The target is phosphate butyryltransferase from Eubacteriales.

Target sequence: MEKFEEIYKRAQTLPIVPRIAVVVPDRHSLEAIEEAVDLGLATAAFFMTTATEQYILDKVRSSAFSYYVLDSVEEAAEYAVAACSASECHMLMKGNLDSSVLLRAVLQKDSGLTEGKLLTHLAWLEMPSYHKLFIVTDGGMIPHPDLEEKEEILQHAVDYSHRLGLKEPKIAVLAAAEKVNPKLKETTDAAYLKDQAASGKYGSCIVEGPISFDLAYMPGAAEVKGYHSPVAGDADVLLVPDLVSGNLLAKALVYGGGGEMAGLIVGARVPILLISRSASAKEKMNTIALAVVLTQTPDEKELR

Starting binder sequence: MSALERFRRLLASGRALTRDELIELLKAYIEARRALFDSGGKDPELRREYEELLELFRAFSRNHDVRRF

In silico complex, binder last:
């Protein structure tokens, strides 16, 4: 998969049109939903409150879409989660509420959406300077992942690469350099992940680490440094050492490098779309299209 | 009359639910799911009630499926 355009094309040809549970819609989320519906990518159900802006209430009430008007944002989140648990909605979109409120509803043990997995953030990027889509993870959910959490982050990246048809993702476990230094936890963790991957622990993938960003991203850098790995210059996944490094990297690539992004929270039974109010229309549509494809190509392991 | 009996009758009538009725149905589904979870998932009566409410909610939700504004 080289560009988001291919994801849009695939999403438009899928036999099932998924329904998005929109939790407390605002003007930005409503505009994104209108466009996705007009393109035939998705349908929607709206979980609102009496405090929802009157323009939004009037527009949704005049539509033929399903909607609920609840007493609080907490109930709106709970009812949206229930609709997803019932398989009547296939993804959650956050509108005008704190992400903590929505995530708390998802993580309730009786929600029907927990799978005993860590919730992690996957950011897909399309860059003018790179030949294919790639993931940066985790730049959104896990501030200081320990080794076990890094294994779950890696496993999610593998599983979601497989869902998009990438059979053997190349994973770069990033550090500042390539040498294992016992005093630098990110380098010893990377070596551990590489060894476990080689033993088959994470399924079909190739893990390299520790590896610098320039070696993972720049095709010519490996030759200059005399570095030999199938991951070098051809990474599908950049696994970062912590949230801050991933967040800054993804933002630098988008705003500094002219990239386009789509980000999802995964680890629950449905994907969760936390689209920034400052996100471009293209980022919103990239995110929806990606979620549409991912909801219709489940990993058999995740159907349980 | 129980929530389950009432919604069975409404389904049989062929009539669409009002907004308030759809909220009541979803509330009943949430409560049944919670009760089954709190019981450890093993109580056959709670499982039957949960599964019936789930199927009722799905049936009524399919009747409200909309693809356009």
């Amino acid at each position: 998969m080289e560009k988001f355009e291919e994801i849009y094309k695939r999403a438009q040809t899928l036999p099932i049109v998924p329904r998005i549970a929109v939790v407390v819609p605002d003007r930005h989320s409503l505009e994104a939903i209108e466009e996705a519906v007009d393109l035939g990518l998705a349908t929607a159900a709206f979980f609102m409150t009496t405090a929802t802006e009157q323009y939004i209430l009037d527009k949704v009430r005049s539509s033929a879409f399903s909607y609920y008007v609840l007493d609080s944002v907490e109930e709106a989140a709970e009812y949206a989660v229930a609709a997803c648990s019932a398989s009547e909605c296939h993804m959650l979109m956050k509108g005008n509420l704190d992400s903590s409120v929505l995530l708390r509803a998802v993580l309730q043990k009786d929600s029907g959406l927990t799978e005993g997995k860590l919730l992690t953030h996957l950011a897909w990027l399309e860059m003018p300077s790179y030949h294919k889509l790639f993931i940066v993870t985790d730049g959104g959910m896990i501030p200081h992942p320990d080794l076990e959490e890094k294994e779950e982050i890696l496993q999610h990246a593998v599983d979601y690469s497989h869902r998009l048809g990438l059979k053997e993702p190349k994973i770069a476990v990033l550090a500042a350099a390539e040498k294992v230094n016992p005093k630098l936890k990110e380098t010893t963790d990377a070596a551990y992940l590489k060894d476990q991957a080689a033993s088959g622990k994470y399924g079909s993938c190739i893990v390299e680490g520790p590896i610098s960003f320039d070696l993972a991203y720049m095709p010519g850098a490996a030759e200059v440094k005399g570095y030999h790995s199938p991951v070098a210059g051809d990474a599908d996944v950049l696994l970062v050492p912590d949230l801050v490094s991933g967040n800054l990297l993804a933002k630098a690539l988008v705003y500094g490098g002219g990239g386009e992004m789509a980000g999802l929270i995964v680890g629950a039974r449905v994907p969760i779309l936390l689209i920034s109010r400052s996100a471009s229309a293209k980022e919103k549509m990239n995110t929806i299209a990606l979620a549409v494809v991912l909801t219709q190509t489940p990993d058999e392991k995740e159907l349980r | 009359m129980s929530a389950l009996e009432r919604f069975r009758r409404l389904l049989a009538s062929g009539r669409a639910l009002t907004r308030d009725e759809l909220i009541e149905l979803l509330k009943a589904y949430i409560e049944a799911r919670r009760a089954l979870f709190d019981s450890g998932g093993k109580d056959p009566e709670l499982r039957r009630e949960y599964e019936e409410l789930l199927e009722l909610f799905r049936a009524f939700s399919r009747n409200h499926d909309v693809r356009r504004f």

All structures and effects on binding described here are a prediction model's estimates, presumably reasonable but not measured.

The first design carries R33->L and ranks far worse than the starting binder, which remains the running best. R33, in the binder's second helix, lies against target A82 and S111 and hydrogen bonds to S85 and the backbone of D110 and S111. Leucine cannot make these hydrogen bonds, which probably explains why the variant has no reliably predicted position on the target.

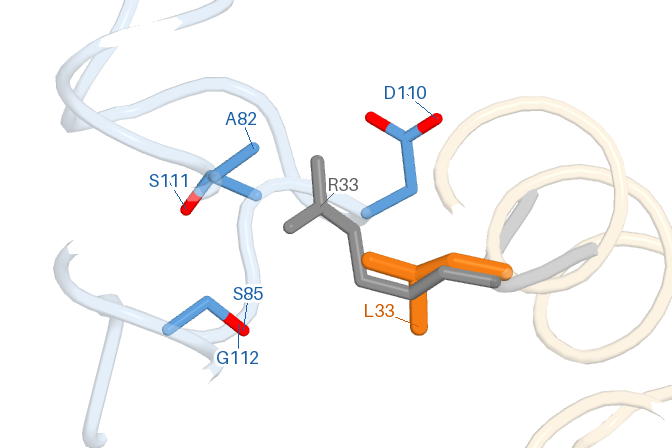
R33->L overlaid on the earlier pose, with the old side chain in gray, the new one in orange, and target A82, S85, D110, S111 and G112 in blue. These views use one predicted model apiece and draw its polar contacts as dashes; the text follows the consensus of the predictions, so the two can differ.

Combining Y29->L, I30->V, D65->Q and R67->W gives a design that ranks worse. In the running best, binder Y29 and I30 cover the target helix at E78, Y79, A82 and A86, and Y29 hydrogen bonds to target S85. In the third helix, R67 rests on target T43, which D65 only grazes. The variant's placement is uncertain. Smaller side chains at 29 and 30 may cover the helix less well, but no substitution is tested alone.

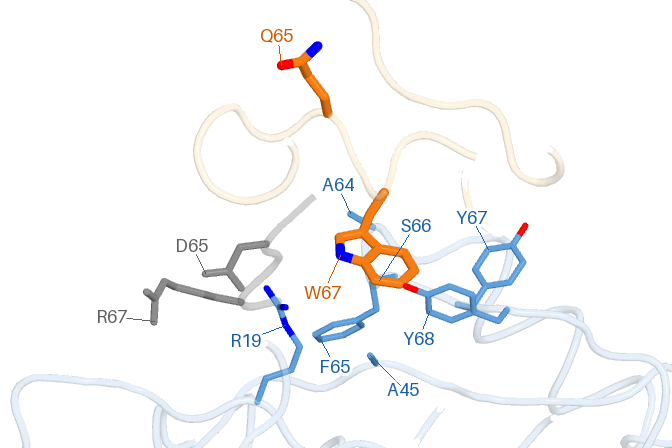
R67->W and D65->Q overlaid on the earlier pose, near target R19, A64, F65 and S66.

With I23->L, R34->Q, F57->W and F69->H, the design ranks far worse. Binder I23 makes only marginal contact beforehand, whereas R34 forms salt bridges with target E78 and D110, F57 sits against target A83, A86 and E88, and the terminal F69 meets a patch including target L30, F46 and F65. No dependable complex is predicted. Lost charge at 34 and added bulk at 57 are among the possible causes.

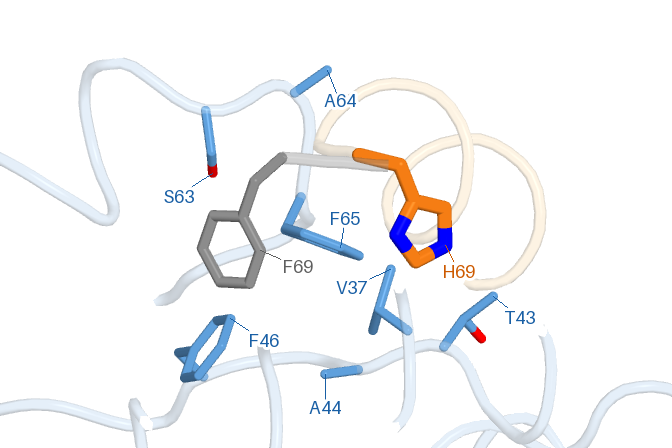
F69->H overlaid on the earlier pose, near target T43, F46, S63 and F65.

The substitutions R19->F, R33->A, S61->Y and F69->H together rank far worse. They remove the side chain at binder position 19 that hydrogen bonds to target Y67, cut short R33, and put a large ring where S61 meets target E88. The binder cannot be placed with confidence. Losing the R33 hydrogen bonds could be enough, as the first design suggests, though the other changes may contribute.

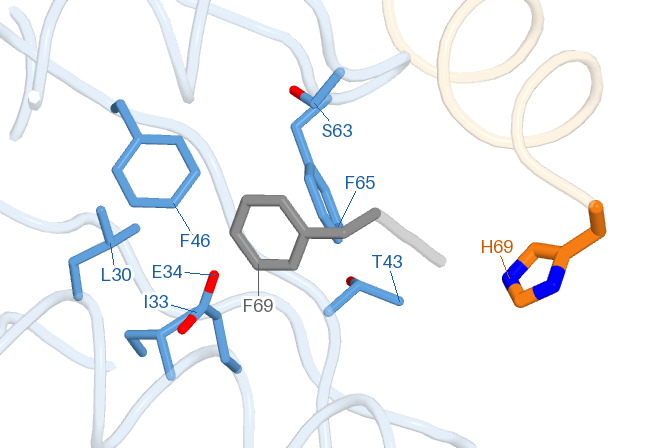
F69->H overlaid on the earlier pose, among target L30, E34, F46 and F65.

A design with Y29->E, R34->D, H64->F and F69->K also ranks far worse. Acidic residues replace the ring over target A82 and A86 and the arginine paired with target E78 and D110, so charge repulsion is plausible. Lysine brings a charge to the largely hydrophobic site of F69, while H64 only skims target S66 to begin with. Without a trustworthy pose, these effects remain conjecture.

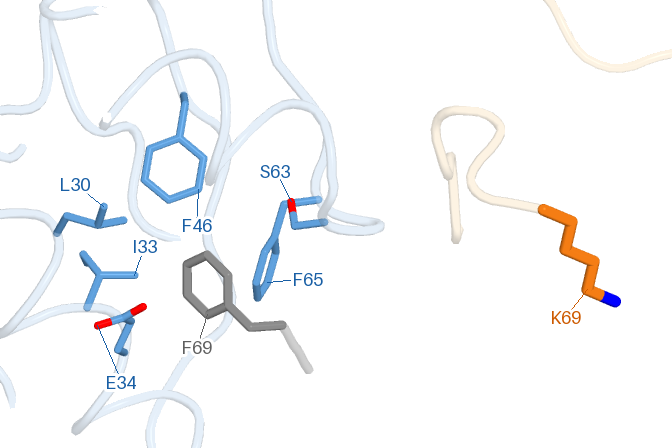
F69->K overlaid on the earlier pose, among target L30, E34, F46 and F65.

Pairing K27->E with R34->K ranks far worse than the running best, still the starting binder. K27, in the second helix, lightly brushes target Y79, and lysine at 34 conserves the charge facing target E78 and D110. These contacts do not readily explain why the binder no longer finds a well-defined position.

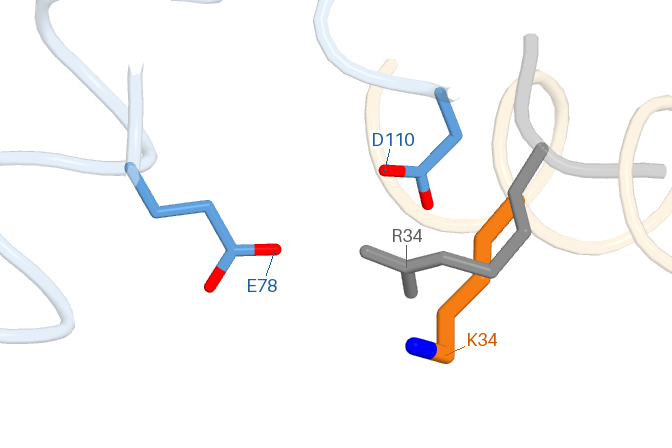
R34->K with target E78 and D110.

F57->Y alone ranks better and becomes the running best. The ring, in the third helix, keeps its contacts with target A83, A86 and E88, and the added hydroxyl hydrogen bonds to target Y68. The gain most likely comes from adding a polar interaction while preserving the aromatic packing.

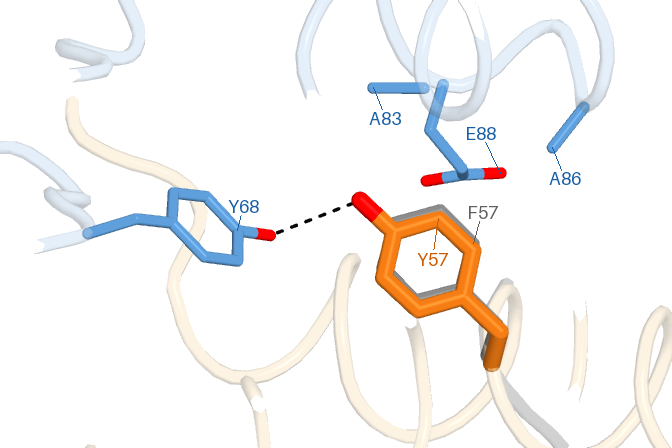
F57->Y with target Y68, A83, A86 and E88.

Adding R34->K and H64->R makes the design rank worse, and neither is kept. Lysine retains the salt bridge to target E78 but merely lies against D110, where arginine, with its broader charged group, bridges both. Binder position 64 loses its faint contact with target A64 and S66. Either change could account for the decline.

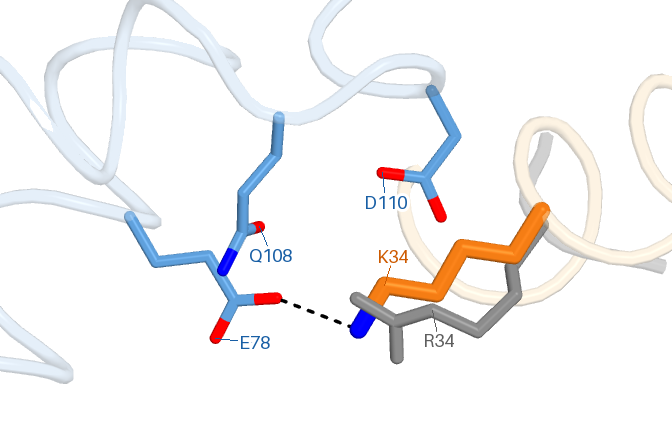
R34->K with target E78, Q108 and D110.

The design carrying F37->L, R58->V, S61->D and D65->E ranks far worse. In the running best, F37 leans on the target loop at K109 and D110, R58 hydrogen bonds to the backbone of target A86, S61 hydrogen bonds to target E88, and D65 pairs with target R19. Valine cannot supply the hydrogen bond at 58, and aspartate at 61 would face another acid. Both are plausible costs, but the modelled complex is too uncertain to confirm them.

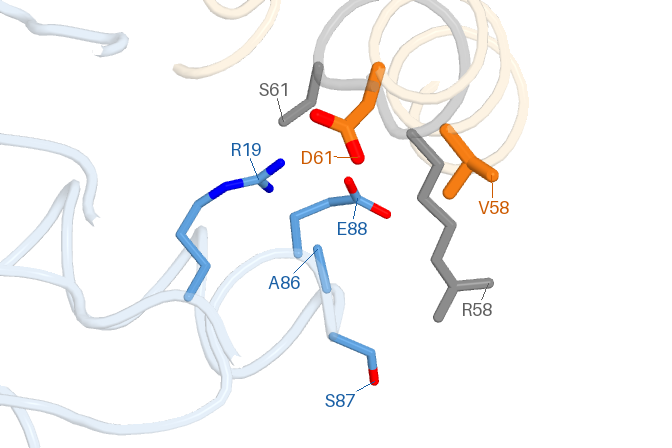
R58->V and S61->D overlaid on the earlier pose, near target R19, A86, S87 and E88.

R9->A together with R19->E ranks better, and both pass into the running best. Position 9, in the first helix, has no stable contact before or after. Binder E19, in the second helix, keeps the packing and hydrogen bond with target Y67 and gains a salt bridge to target R61. This charge match is the likelier source of the gain, although it is not isolated. Meanwhile, binder V66 loses contact with target A64 and F65, and binder F69 with target L30.

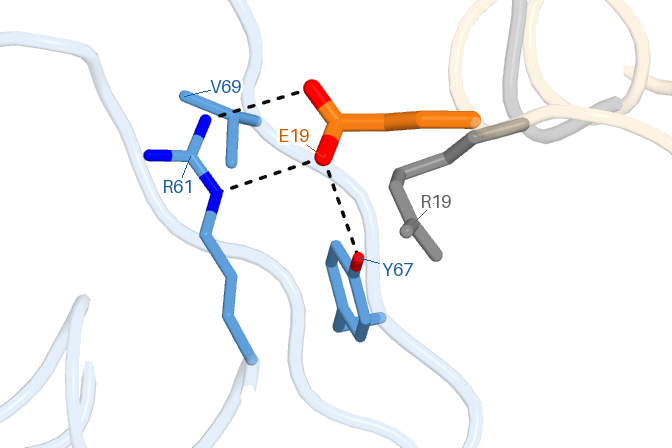
R19->E with target R61, Y67 and V69.

When E19->Y, I23->D, R58->K and S61->N are introduced, the design ranks far worse. Tyrosine gives up the salt bridge to target R61, and aspartate puts a charge where I23 now nestles against target Y68 and L70. The milder changes at 58 and 61 affect residues facing target A86 and E88. No convincing pose emerges, and the individual costs cannot be separated.

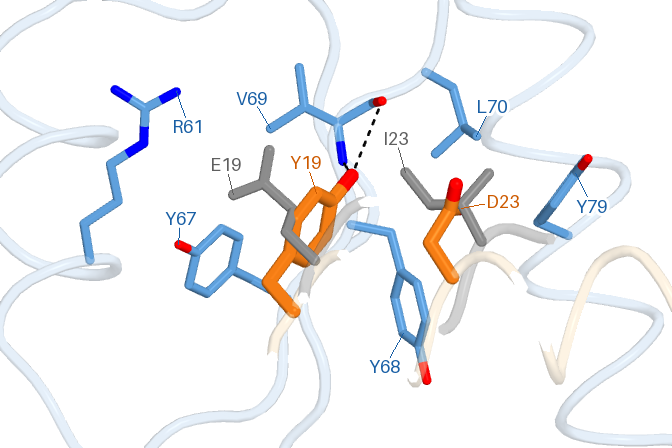
E19->Y and I23->D with target R61, Y67, Y68, L70 and Y79.

The combination of L22->M, K27->R, Y57->F and R67->Y ranks worse. M22 still meets target Y68, R27 makes less contact with target Y79, and the new binder Y67 gains a hydrogen bond to target R19 and contact with target F65. Target Y68, however, loses both its hydrogen bond from position 57 and its packing with binder I23. Given the earlier result for F57->Y alone, the missing hydroxyl probably contributes.

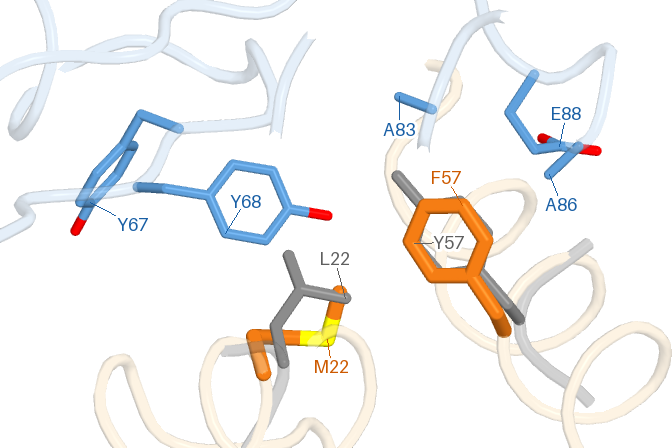
Y57->F and L22->M with target Y67, Y68, A83, A86 and E88.

With I23->A, the ranking is essentially unchanged, and the running best keeps isoleucine. Alanine scarcely reaches target Y68 and L70, while binder F69 gains contact with target F65. The packing at 23 therefore seems either dispensable or offset by that gain.

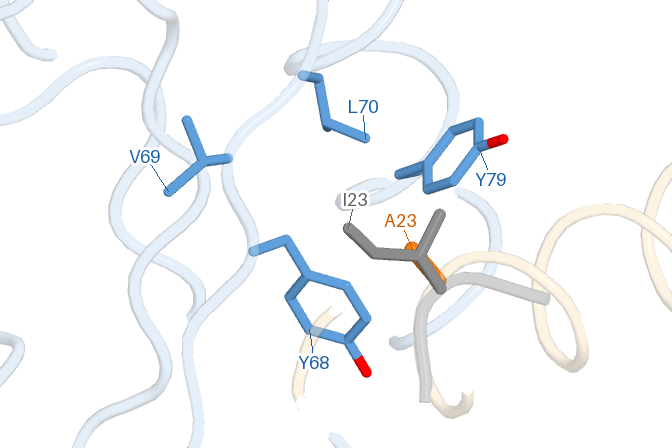
I23->A with target Y68, V69, L70 and Y79.

The single substitution R58->E ranks worse. Glutamate loses the hydrogen bond to the backbone of target A86 and the packing against E88, leaving only glancing contact with A86 and S87. A carboxylate cannot donate a hydrogen bond to a backbone carbonyl, and the nearby target E88 may also repel it.

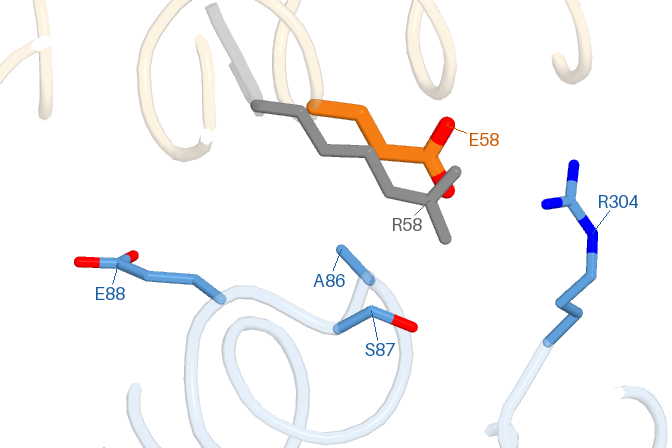
R58->E with target A86, S87, E88 and R304.

E19->K, R58->A, D65->E and R67->N yield a design that ranks far worse. The binder adopts a different pose, in which K19 hydrogen bonds to the backbone of target M127 and Y130 and touches P128. Positions 58, 65 and 67, previously against target A86, R19 and T43 respectively, make no lasting contact. Reversing the charge opposite target R61 and removing the donor at 58 may both disfavor the original site.

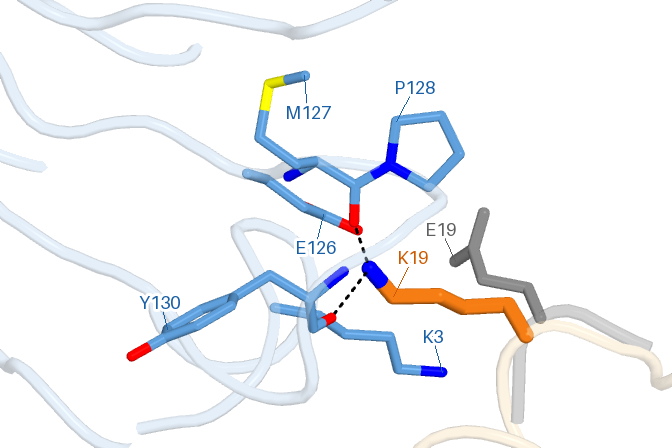
E19->K, with the earlier binder overlaid on the variant's pose, near target M127, P128 and Y130.

A design combining E31->D, R34->K, F37->Y and R58->Q ranks better and becomes the running best. Q58 preserves the hydrogen bond to the backbone of target A86 and the contact with E88, suggesting that a neutral donor suffices. Y37 stays against target K109 and D110, and position 31 still has no consistent contact. K34 keeps the salt bridge to target E78 but not to D110, which now has the like-charged binder D38 nearby. The contacts do not explain the improvement, and no single substitution can be credited, particularly as R34->K also appears in designs that rank worse.

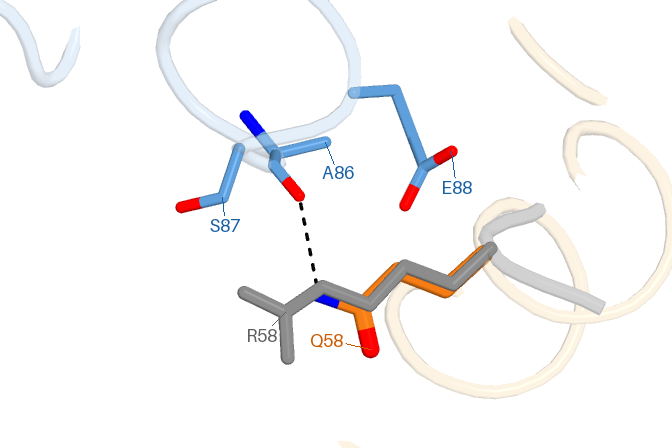
R58->Q with target A86, S87 and E88.

This design is the best overall and ranks far better than the starting binder, with a confidently predicted interface. It carries R9->A, R19->E, E31->D, R34->K, F37->Y, F57->Y and R58->Q.

Final binder sequence: MSALERFRALLASGRALTEDELIELLKAYIDARKALYDSGGKDPELRREYEELLELYQAFSRNHDVRRF

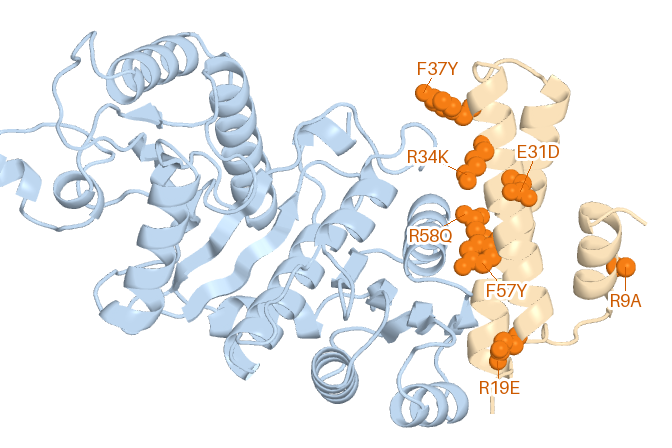
The final complex, with the target in pale blue, the binder in pale orange, and side chains that differ from the start as orange spheres.

The predictions favor a binder whose second and third helices cover the target helix from E78 to A86, the strand around Y68 and the neighboring loops. Binder L22, L26, Y29, I30 and L54 supply hydrophobic and aromatic packing, though none is tested alone. The clearest preferences are for arginine at 33, hydrogen bonding to target S85 and the D110 and S111 backbone, tyrosine at 57, reaching target Y68, and a donor such as glutamine or arginine at 58 for the target A86 backbone. Evidence from combined substitutions supports glutamate at 19 opposite target R61 and a positive charge at 34 opposite target E78. The best design also keeps an aromatic ring at 37, serine at 61 and aspartate at 65, while position 23 tolerates alanine and the binder's last few residues make no firm contact.

The predictions disfavor replacing R33 with an aliphatic residue, removing the hydroxyl at 57 and placing an acid at 58. Less certainly, they also argue against acids at 23, 27, 29, 34 or 61 and a positive charge at 19.